A minibinder against the lysozyme inhibitor LprI N-terminal domain-containing protein

The starting design is a helical minibinder of 83 residues that rests its third helix, and part of its first, against a lysozyme inhibitor LprI N-terminal domain-containing protein from Roseobacteraceae. All structures and binding changes described here are computed predictions, unconfirmed by measurement.

The target sequence, which may be one domain of the protein: MFAVFMRWRKTASALLCILSSSASADVNLVAADACLAARLVQQQNPASCVDEAHQRCLTTPDDMTASAVLCYNQAREAWRIGISAEMERIAETADDRIAAIAGVELKYDLLANLMQCDRMEELAKVGSEATGNQIARQRAQCEASASGLAYLRVKMRAQSLR

The starting binder sequence: DAFQRLLEFLIEEAREKLEEADDEEDKEILEGVLRAARTILAKARAGKITSPDVLLKIVYAIERGLKGDKKAVEELKKFAAEQ

Structure prediction before any mutation:
Amino acid sequence: MFAVFMRWRKTASALLCILSSSASADVNLVAADACLAARLVQQQNPASCVDEAHQRCLTTPDDMTASAVLCYNQAREAWRIGISAEMERIAETADDRIAAIAGVELKYDLLANLMQCDRMEELAKVGSEATGNQIARQRAQCEASASGLAYLRVKMRAQSLR
Amino acid sequence: DAFQRLLEFLIEEAREKLEEADDEEDKEILEGVLRAARTILAKARAGKITSPDVLLKIVYAIERGLKGDKKAVEELKKFAAEQ
């Protein structure tokens, strides 16, 4: 919370205006947006767009668990950045009451899905022969997927408010 | 920093494997992984490693080294020297 205010300090810069686009993770939000739009036109479930965005992580060899965990954590961060940008757009263009409802919708969407990740982890620990590393990989994938689905829903909410 | 904590975890795993290793070649590989990963961690703490693709390549190489891949140690040495 307090760290956000310290990022407003400006330094003079003479020549470069390169703003790096989101370089976090393997998730390309432009491609995810295109996938969502295509799924909606075709009246298909857009949830597969998250799996498509996660292909690099999904194809990481099963026994490279630290690599997969990092991949999914980077994907989760990319989704978080996208969610924040969409919520800022809603706050700027919708009235305050509508923006507040969208914020509550997002909060409980994430909470519910992260609570399911908790239950899936518990079941894997007691009901399977999965190693601790395999369980950590499953958890990272579950959290990244929850964030990706939340991104798609916030995007659809933002579109419906226009 | 989540990457720094992941490196710390992998360094600890490598150290534990080294303590258990009996084969001299396995020890040499694990010592190489440890040396390079500790250098890379120091660079990460200094803010010198920020590209997500580079972070993934480093972690993947460490995991290969933990599995006995000598080529991974050579890759890690390059990251330690250049990054």

The binder's Leu56 and Val59 lie against a target helix around Leu70, and its Leu10 touches target Ala66. Binder Glu63 hydrogen bonds to the backbone of target Thr65, Ala66 and Ser67, and to the Ser67 side chain. Nearby, binder Tyr60 and Lys67 meet Met64 in a target loop. At the other end, binder Pro52 makes a backbone hydrogen bond to target Gln74, and binder Asp53 forms a salt bridge with target Arg56. This design is the current lead until a variant surpasses it, and each variant is made from the current lead.

The first variant changes tyrosine 60 to phenylalanine and glutamate 63 to aspartate. The tyrosine touches target Met64 and Ser67, while the glutamate holds the target backbone. The predicted affinity trails that of the current lead by far. No reliable binding arrangement emerges. Aspartate may be too short to reach the backbone, although the loss of the tyrosine hydroxyl is not tested separately.

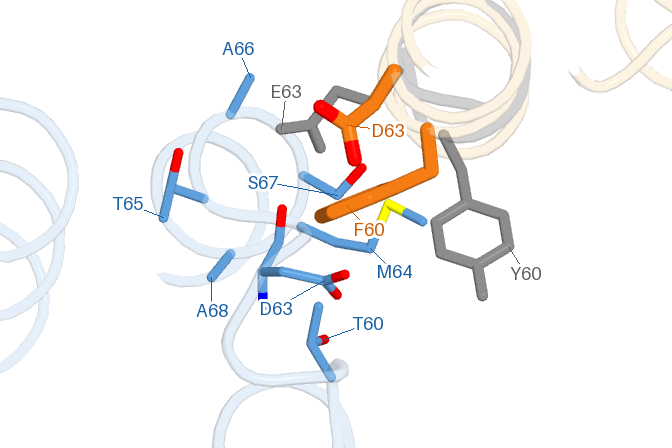
Glutamate 63 to aspartate and tyrosine 60 to phenylalanine are overlaid on the earlier pose near target Met64 to Ser67, with old side chains gray, new ones orange and target residues blue. Throughout, dashed lines are the polar contacts of just the one model drawn; the text goes by what most predictions agree on, which may be fewer bonds.

The next changes phenylalanine 9 to alanine and valine 59 to glycine. The phenylalanine grazes target Asn133, and the valine sits against target Ala66, Ser67 and Leu70. Predicted affinity declines steeply, and the binder cannot be placed with confidence. Glycine probably removes central packing and loosens the helix, while alanine may weaken the binder's own core.

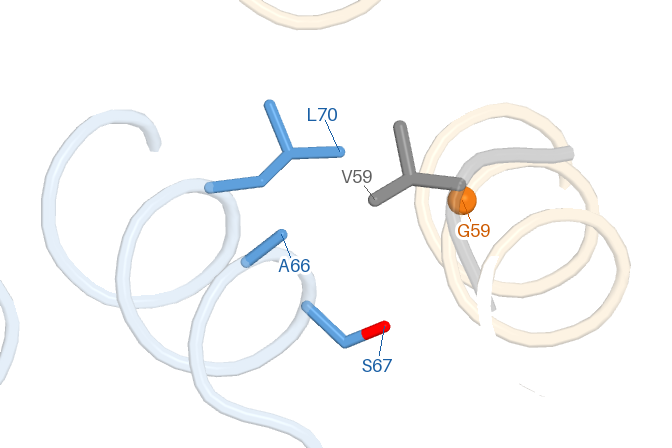
Valine 59 to glycine is shown beside target Ala66, Ser67 and Leu70.

Another variant changes leucine 55 to glutamine and lysine 67 to asparagine. The leucine brushes target Leu70 and Gln74; the lysine lies along target Asp63 and Met64, hydrogen bonding to the former's backbone. With these substitutions, the modelled complex appears far more stable. Binder Gln55 hydrogen bonds to target Gln74, binder Asn67 only skims the loop, and binder Leu6 gains contact with target Ala66. An amide may suit the polar neighbor better than leucine does, but neither substitution is isolated. Both are carried forward in the new current lead.

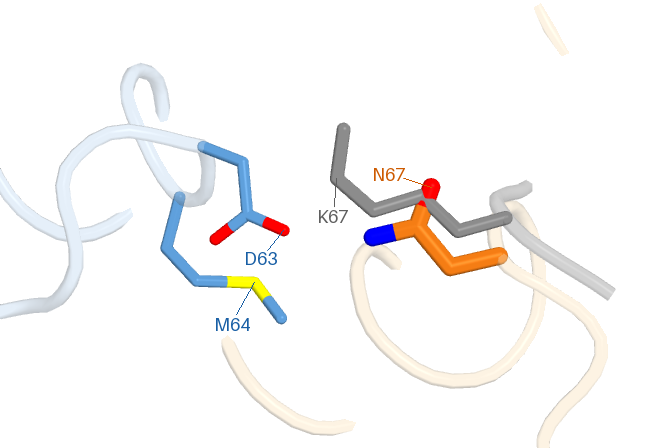
Lysine 67 to asparagine is shown beside target Asp63 and Met64.

Aspartate 53 to histidine is then paired with glutamate 63 to serine. The aspartate touches target Ala25 and pairs with target Arg56, and the glutamate still holds the target backbone. The computed affinity falls far below that of the current lead. No dependable pose is found, plausibly because polar attachments at both ends of the interface are removed together.

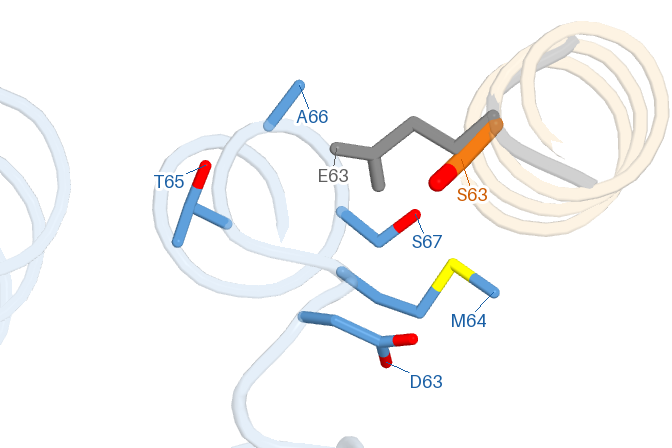
Glutamate 63 to serine is overlaid on the earlier pose near target Thr65, Ala66 and Ser67.

Glutamate 63 to methionine comes with arginine 64 to phenylalanine, replacing the backbone-binding carboxylate and a residue in light contact with target Met64. Predicted affinity drops sharply, and the binder's placement is uncertain. Methionine has roughly the reach of glutamate without its hydrogen-bonding strength, which suggests that length is insufficient, though the phenylalanine may contribute.

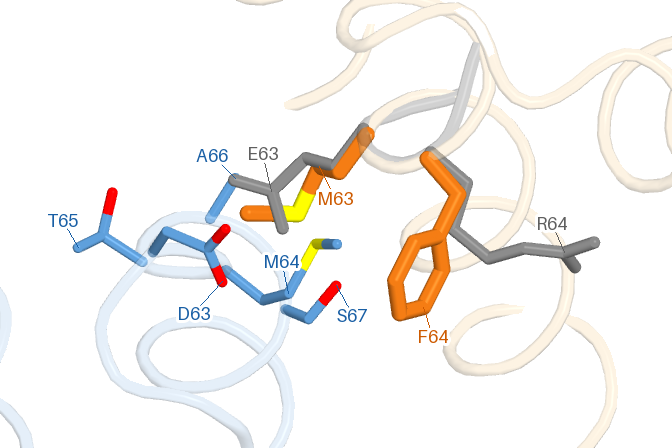
Glutamate 63 to methionine and arginine 64 to phenylalanine are overlaid on the earlier pose near target Asp63 to Ser67.

Glutamine 55 to threonine and glutamate 63 to threonine alter the hydrogen-bond partners of target Gln74 and of target Thr65 to Ser67, respectively. The modelled complex appears much less stable than the current lead and has no trustworthy geometry. Threonine is short and branches near the backbone, so it probably offers both less reach and poorer support for the helix.

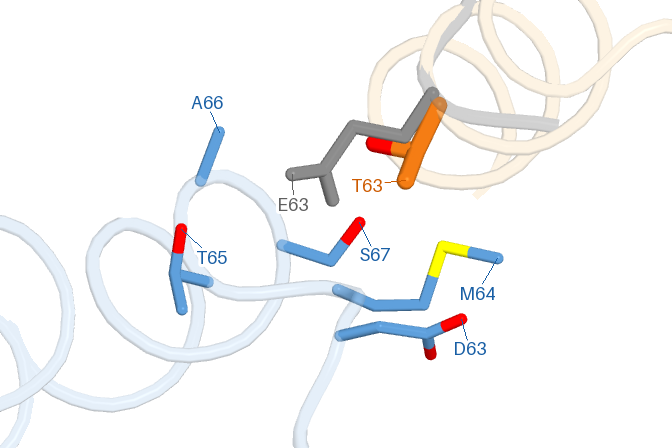
Glutamate 63 to threonine is overlaid on the earlier pose near target Thr65, Ala66 and Ser67.

The next variant changes phenylalanine 3 to isoleucine and leucine 56 to glycine. Both original residues touch target Leu70, and the leucine also meets target Cys71 and Gln74. The expected affinity lags far behind that of the current lead. The isoleucine makes no lasting contact, the glycine scarcely reaches the target, and binder Leu6 leaves target Ala66. Lost nonpolar cover around target Leu70 is a likely cause.

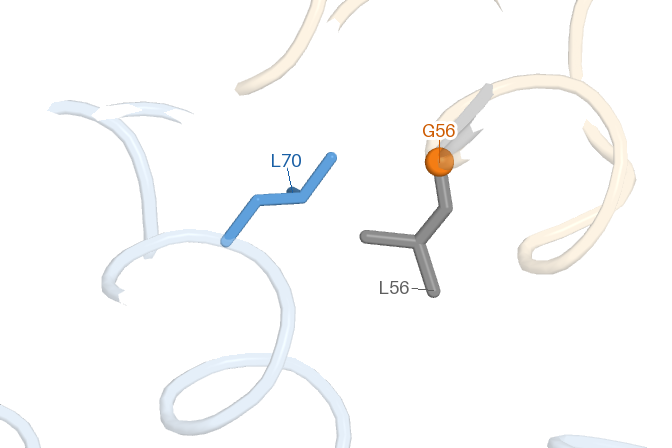
Leucine 56 to glycine is shown beside target Leu70, with the old binder overlaid on the new pose.

Aspartate 53 to serine and valine 59 to leucine replace the partner of target Arg56 and the side chain resting on target Ala66, Ser67 and Leu70. Predicted affinity holds about steady, and the current lead stays. The salt bridge disappears and the leucine keeps only target Leu70. However, binder Arg64 settles against target Met64 and binder Asn67 hydrogen bonds to target Asp63, which may compensate.

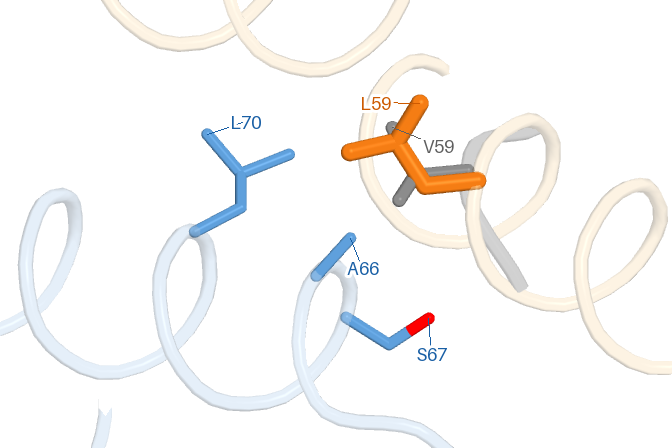
Valine 59 to leucine is shown beside target Ala66, Ser67 and Leu70.

Alanine 2 to leucine is combined with arginine 64 to tyrosine. The alanine touches target Asn73, and the arginine grazes target Met64. The modelled complex appears more stable than the current lead. In a shifted pose, the leucine spans target Val69, Leu70 and Asn73, and the tyrosine lies against target Met64. Binder Tyr60 gains a hydrogen bond to target Thr60, as does the backbone of binder Val59 to target Ser67, while binder Gln55 loses its bond to target Gln74. Broader nonpolar contact plausibly explains the gain, and both substitutions join the current lead.

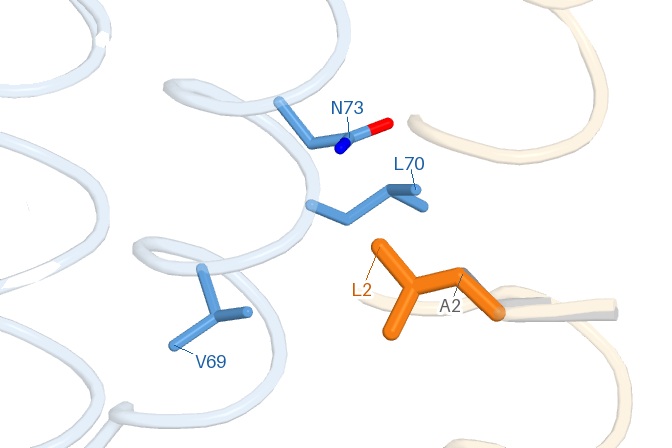
Alanine 2 to leucine is shown beside target Val69, Leu70 and Asn73, with the old binder overlaid on the new pose.

Leucine 6 to phenylalanine and leucine 10 to methionine follow. Both leucines touch target Ala66, and the first also meets target Leu70. The predicted affinity trails that of the current lead. The new residues keep those contacts and the phenylalanine adds target Val69, but the binder moves and its Val59 loses the bond to target Ser67. The bulkier or longer side chains may disturb the seating of the third helix.

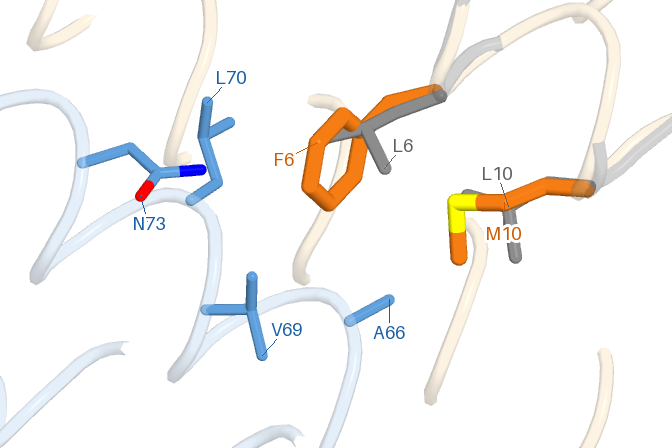
Leucine 6 to phenylalanine and leucine 10 to methionine are shown near target Ala66, Val69 and Leu70, with the old binder overlaid on the new pose.

Leucine 2 to valine and phenylalanine 9 to isoleucine alter one residue spanning target Val69, Leu70 and Asn73 and another brushing target Asn133. Computed affinity declines. The valine reaches only target Asn73, the isoleucine has no steady partner, and the pose shifts. Shorter reach at binder position 2 is a reasonable explanation, though the two effects cannot be separated.

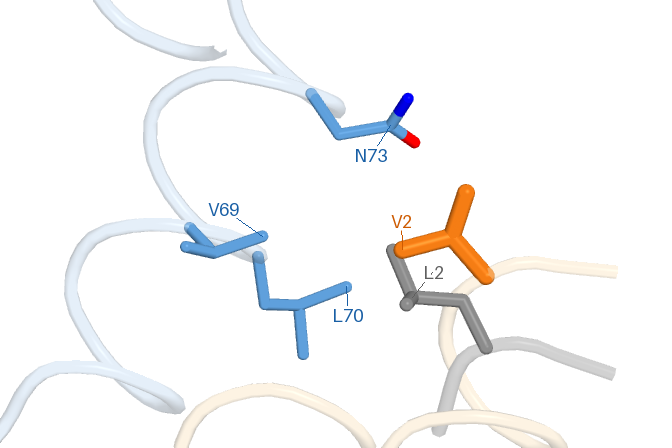
Leucine 2 to valine is shown beside target Val69, Leu70 and Asn73.

Leucine 56 to glutamate is paired with tyrosine 60 to asparagine. The leucine touches target Ala25, Leu70 and Cys71; the tyrosine meets target Arg56, Thr60, Met64 and Ser67. The modelled complex appears far less stable than the current lead. The binder shifts, its glutamate pairing with target Arg56 and its asparagine hydrogen bonding to target Ser67. These polar links probably cannot repay the lost packing and the cost of drawing a charge out of water.

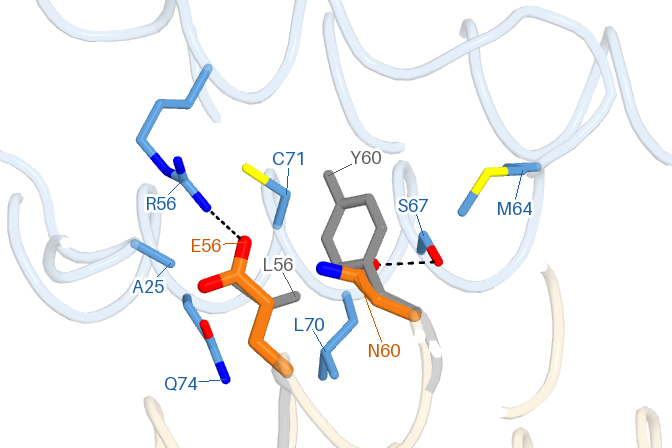
Leucine 56 to glutamate and tyrosine 60 to asparagine are shown near target Arg56, Ser67 and Leu70, with the old binder overlaid on the new pose.

Tyrosine 60 to threonine and tyrosine 64 to arginine replace two rings that touch target Met64, the first also bonded to target Thr60. The predicted affinity roughly equals that of the current lead, which is retained. The pose shifts, but both new residues still meet target Met64, and the threonine hydrogen bonds to target Ser67. Those contacts may be enough to stand in for the rings.

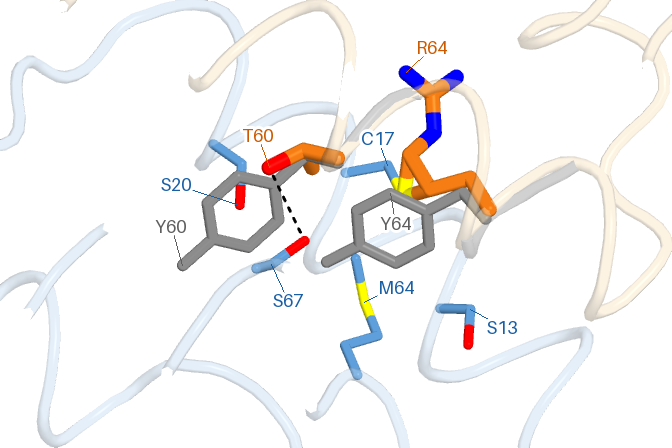
Tyrosine 60 to threonine and tyrosine 64 to arginine are shown near target Met64 and Ser67, with the old binder overlaid on the new pose.

Phenylalanine 3 to isoleucine is next combined with glutamate 63 to serine. The phenylalanine now only grazes target Leu70, while the glutamate binds target Thr65 to Ser67. Expected affinity falls steeply. The isoleucine keeps the same faint contact, and the serine touches target Met64 and bonds to the target Ser67 side chain, but the bonds to the target backbone are gone. Their loss is the likeliest cause.

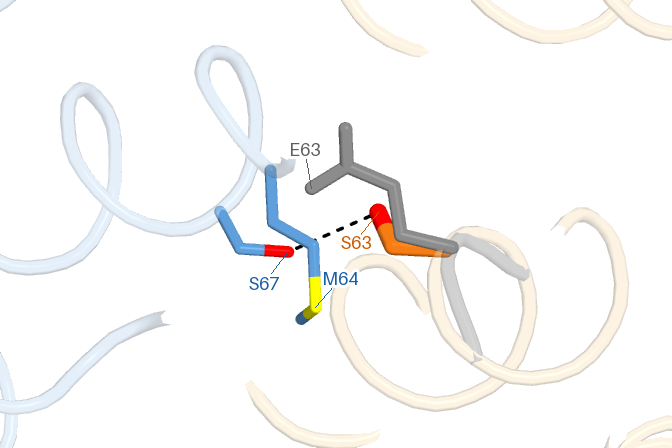
Glutamate 63 to serine is shown beside target Met64 and Ser67, with the old binder overlaid on the new pose.

Phenylalanine 9 to tyrosine adds a hydroxyl to a ring brushing target Asn133, and tyrosine 60 to phenylalanine removes the one bonded to target Thr60. The modelled complex appears about as stable as the current lead, and neither substitution is kept. The new tyrosine hydrogen bonds to target Asn133, and the phenylalanine still rests on target Thr60, Met64 and Ser67. The hydroxyls may matter little, or their effects may cancel.

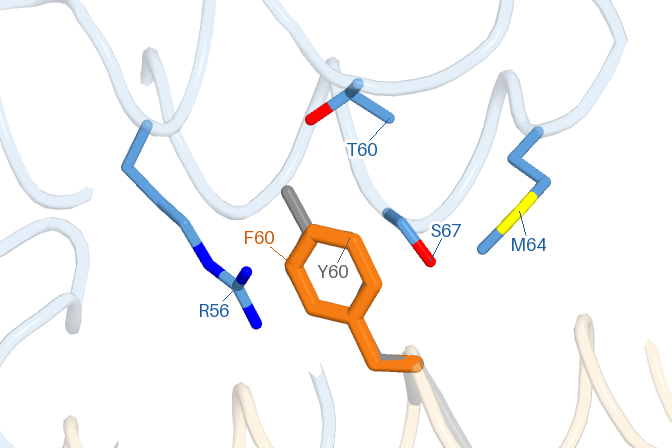
Tyrosine 60 to phenylalanine is shown among target Arg56, Thr60, Met64 and Ser67, with the old binder overlaid on the new pose.

Aspartate 53 to serine accompanies tyrosine 60 to glutamate. The aspartate now hydrogen bonds to target Ser24, close to the like charge of target Asp26, and the tyrosine lies among target Arg56, Thr60, Met64 and Ser67. The computed affinity about matches that of the current lead, which stays. As the binder shifts, the serine skims target Ser24, and the glutamate forms a salt bridge with target Arg56 while touching target Met64. Better charge pairing may offset the missing ring.

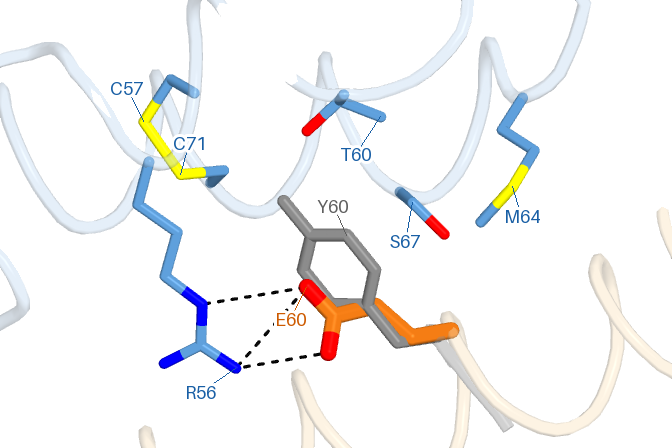
Tyrosine 60 to glutamate is shown among target Arg56, Thr60, Met64 and Ser67.

Aspartate 53 to phenylalanine and glutamate 63 to arginine replace the carboxylates bonded to target Ser24 and to target Thr65 to Ser67. Predicted affinity declines greatly, and no convincing pose remains. Arginine donates hydrogen bonds where the target backbone probably needs an acceptor, and the bulky phenylalanine may add to the penalty.

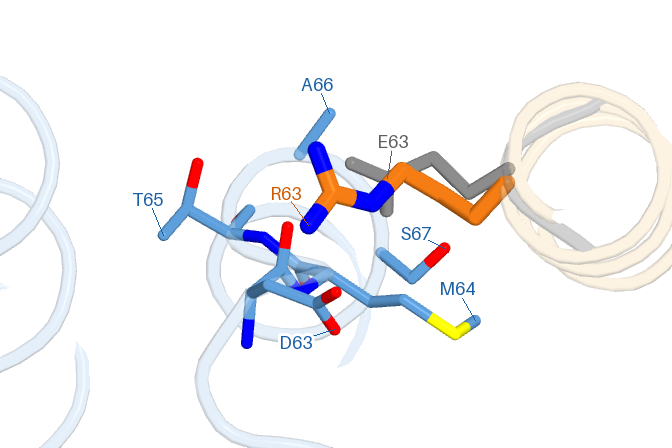
Glutamate 63 to arginine is overlaid on the earlier pose near target Thr65, Ala66 and Ser67.

The best design overall carries alanine 2 to leucine, leucine 55 to glutamine, arginine 64 to tyrosine and lysine 67 to asparagine. It is predicted to bind far better than the starting design, with a confidently modelled interface.

Its sequence: DLFQRLLEFLIEEAREKLEEADDEEDKEILEGVLRAARTILAKARAGKITSPDVQLKIVYAIEYGLNGDKKAVEELKKFAAEQ

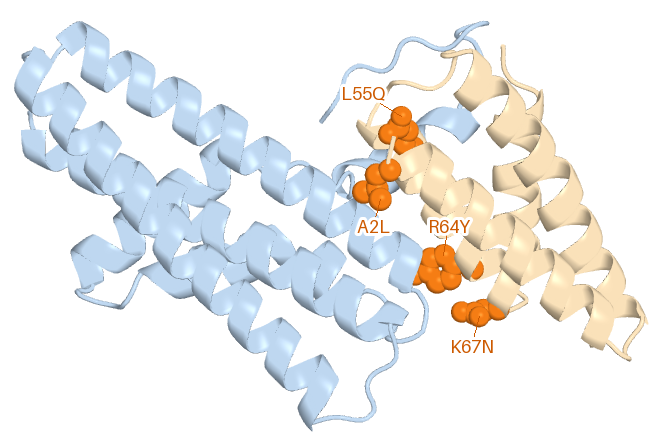
The whole final complex is shown with the target pale blue, the binder pale orange and the side chains that differ from the start as orange spheres.

Above all, the predictions favor glutamate at binder position 63. Target Thr65, Ala66 and Ser67 begin a helix, where exposed backbone NH groups should welcome a carboxylate. Every variant placing aspartate, serine, threonine, methionine or arginine at that binder position fares far worse, although each also carries a second substitution.

They also favor nonpolar side chains along the target helix from Ala66 to Cys71: leucine at binder positions 2, 6, 10 and 56, and valine or perhaps leucine at 59. Glycine at 56 or 59, glutamate at 56, valine at 2, and phenylalanine at 6 with methionine at 10 all occur in variants with weaker predicted binding and are best avoided. The binder's Gln55 and Asn67 are favored as a pair, as are its Leu2 and Tyr64. Binder position 53 appears to tolerate serine, and positions 60 and 64 accept several kinds of side chain in variants that preserve their contact with target Met64.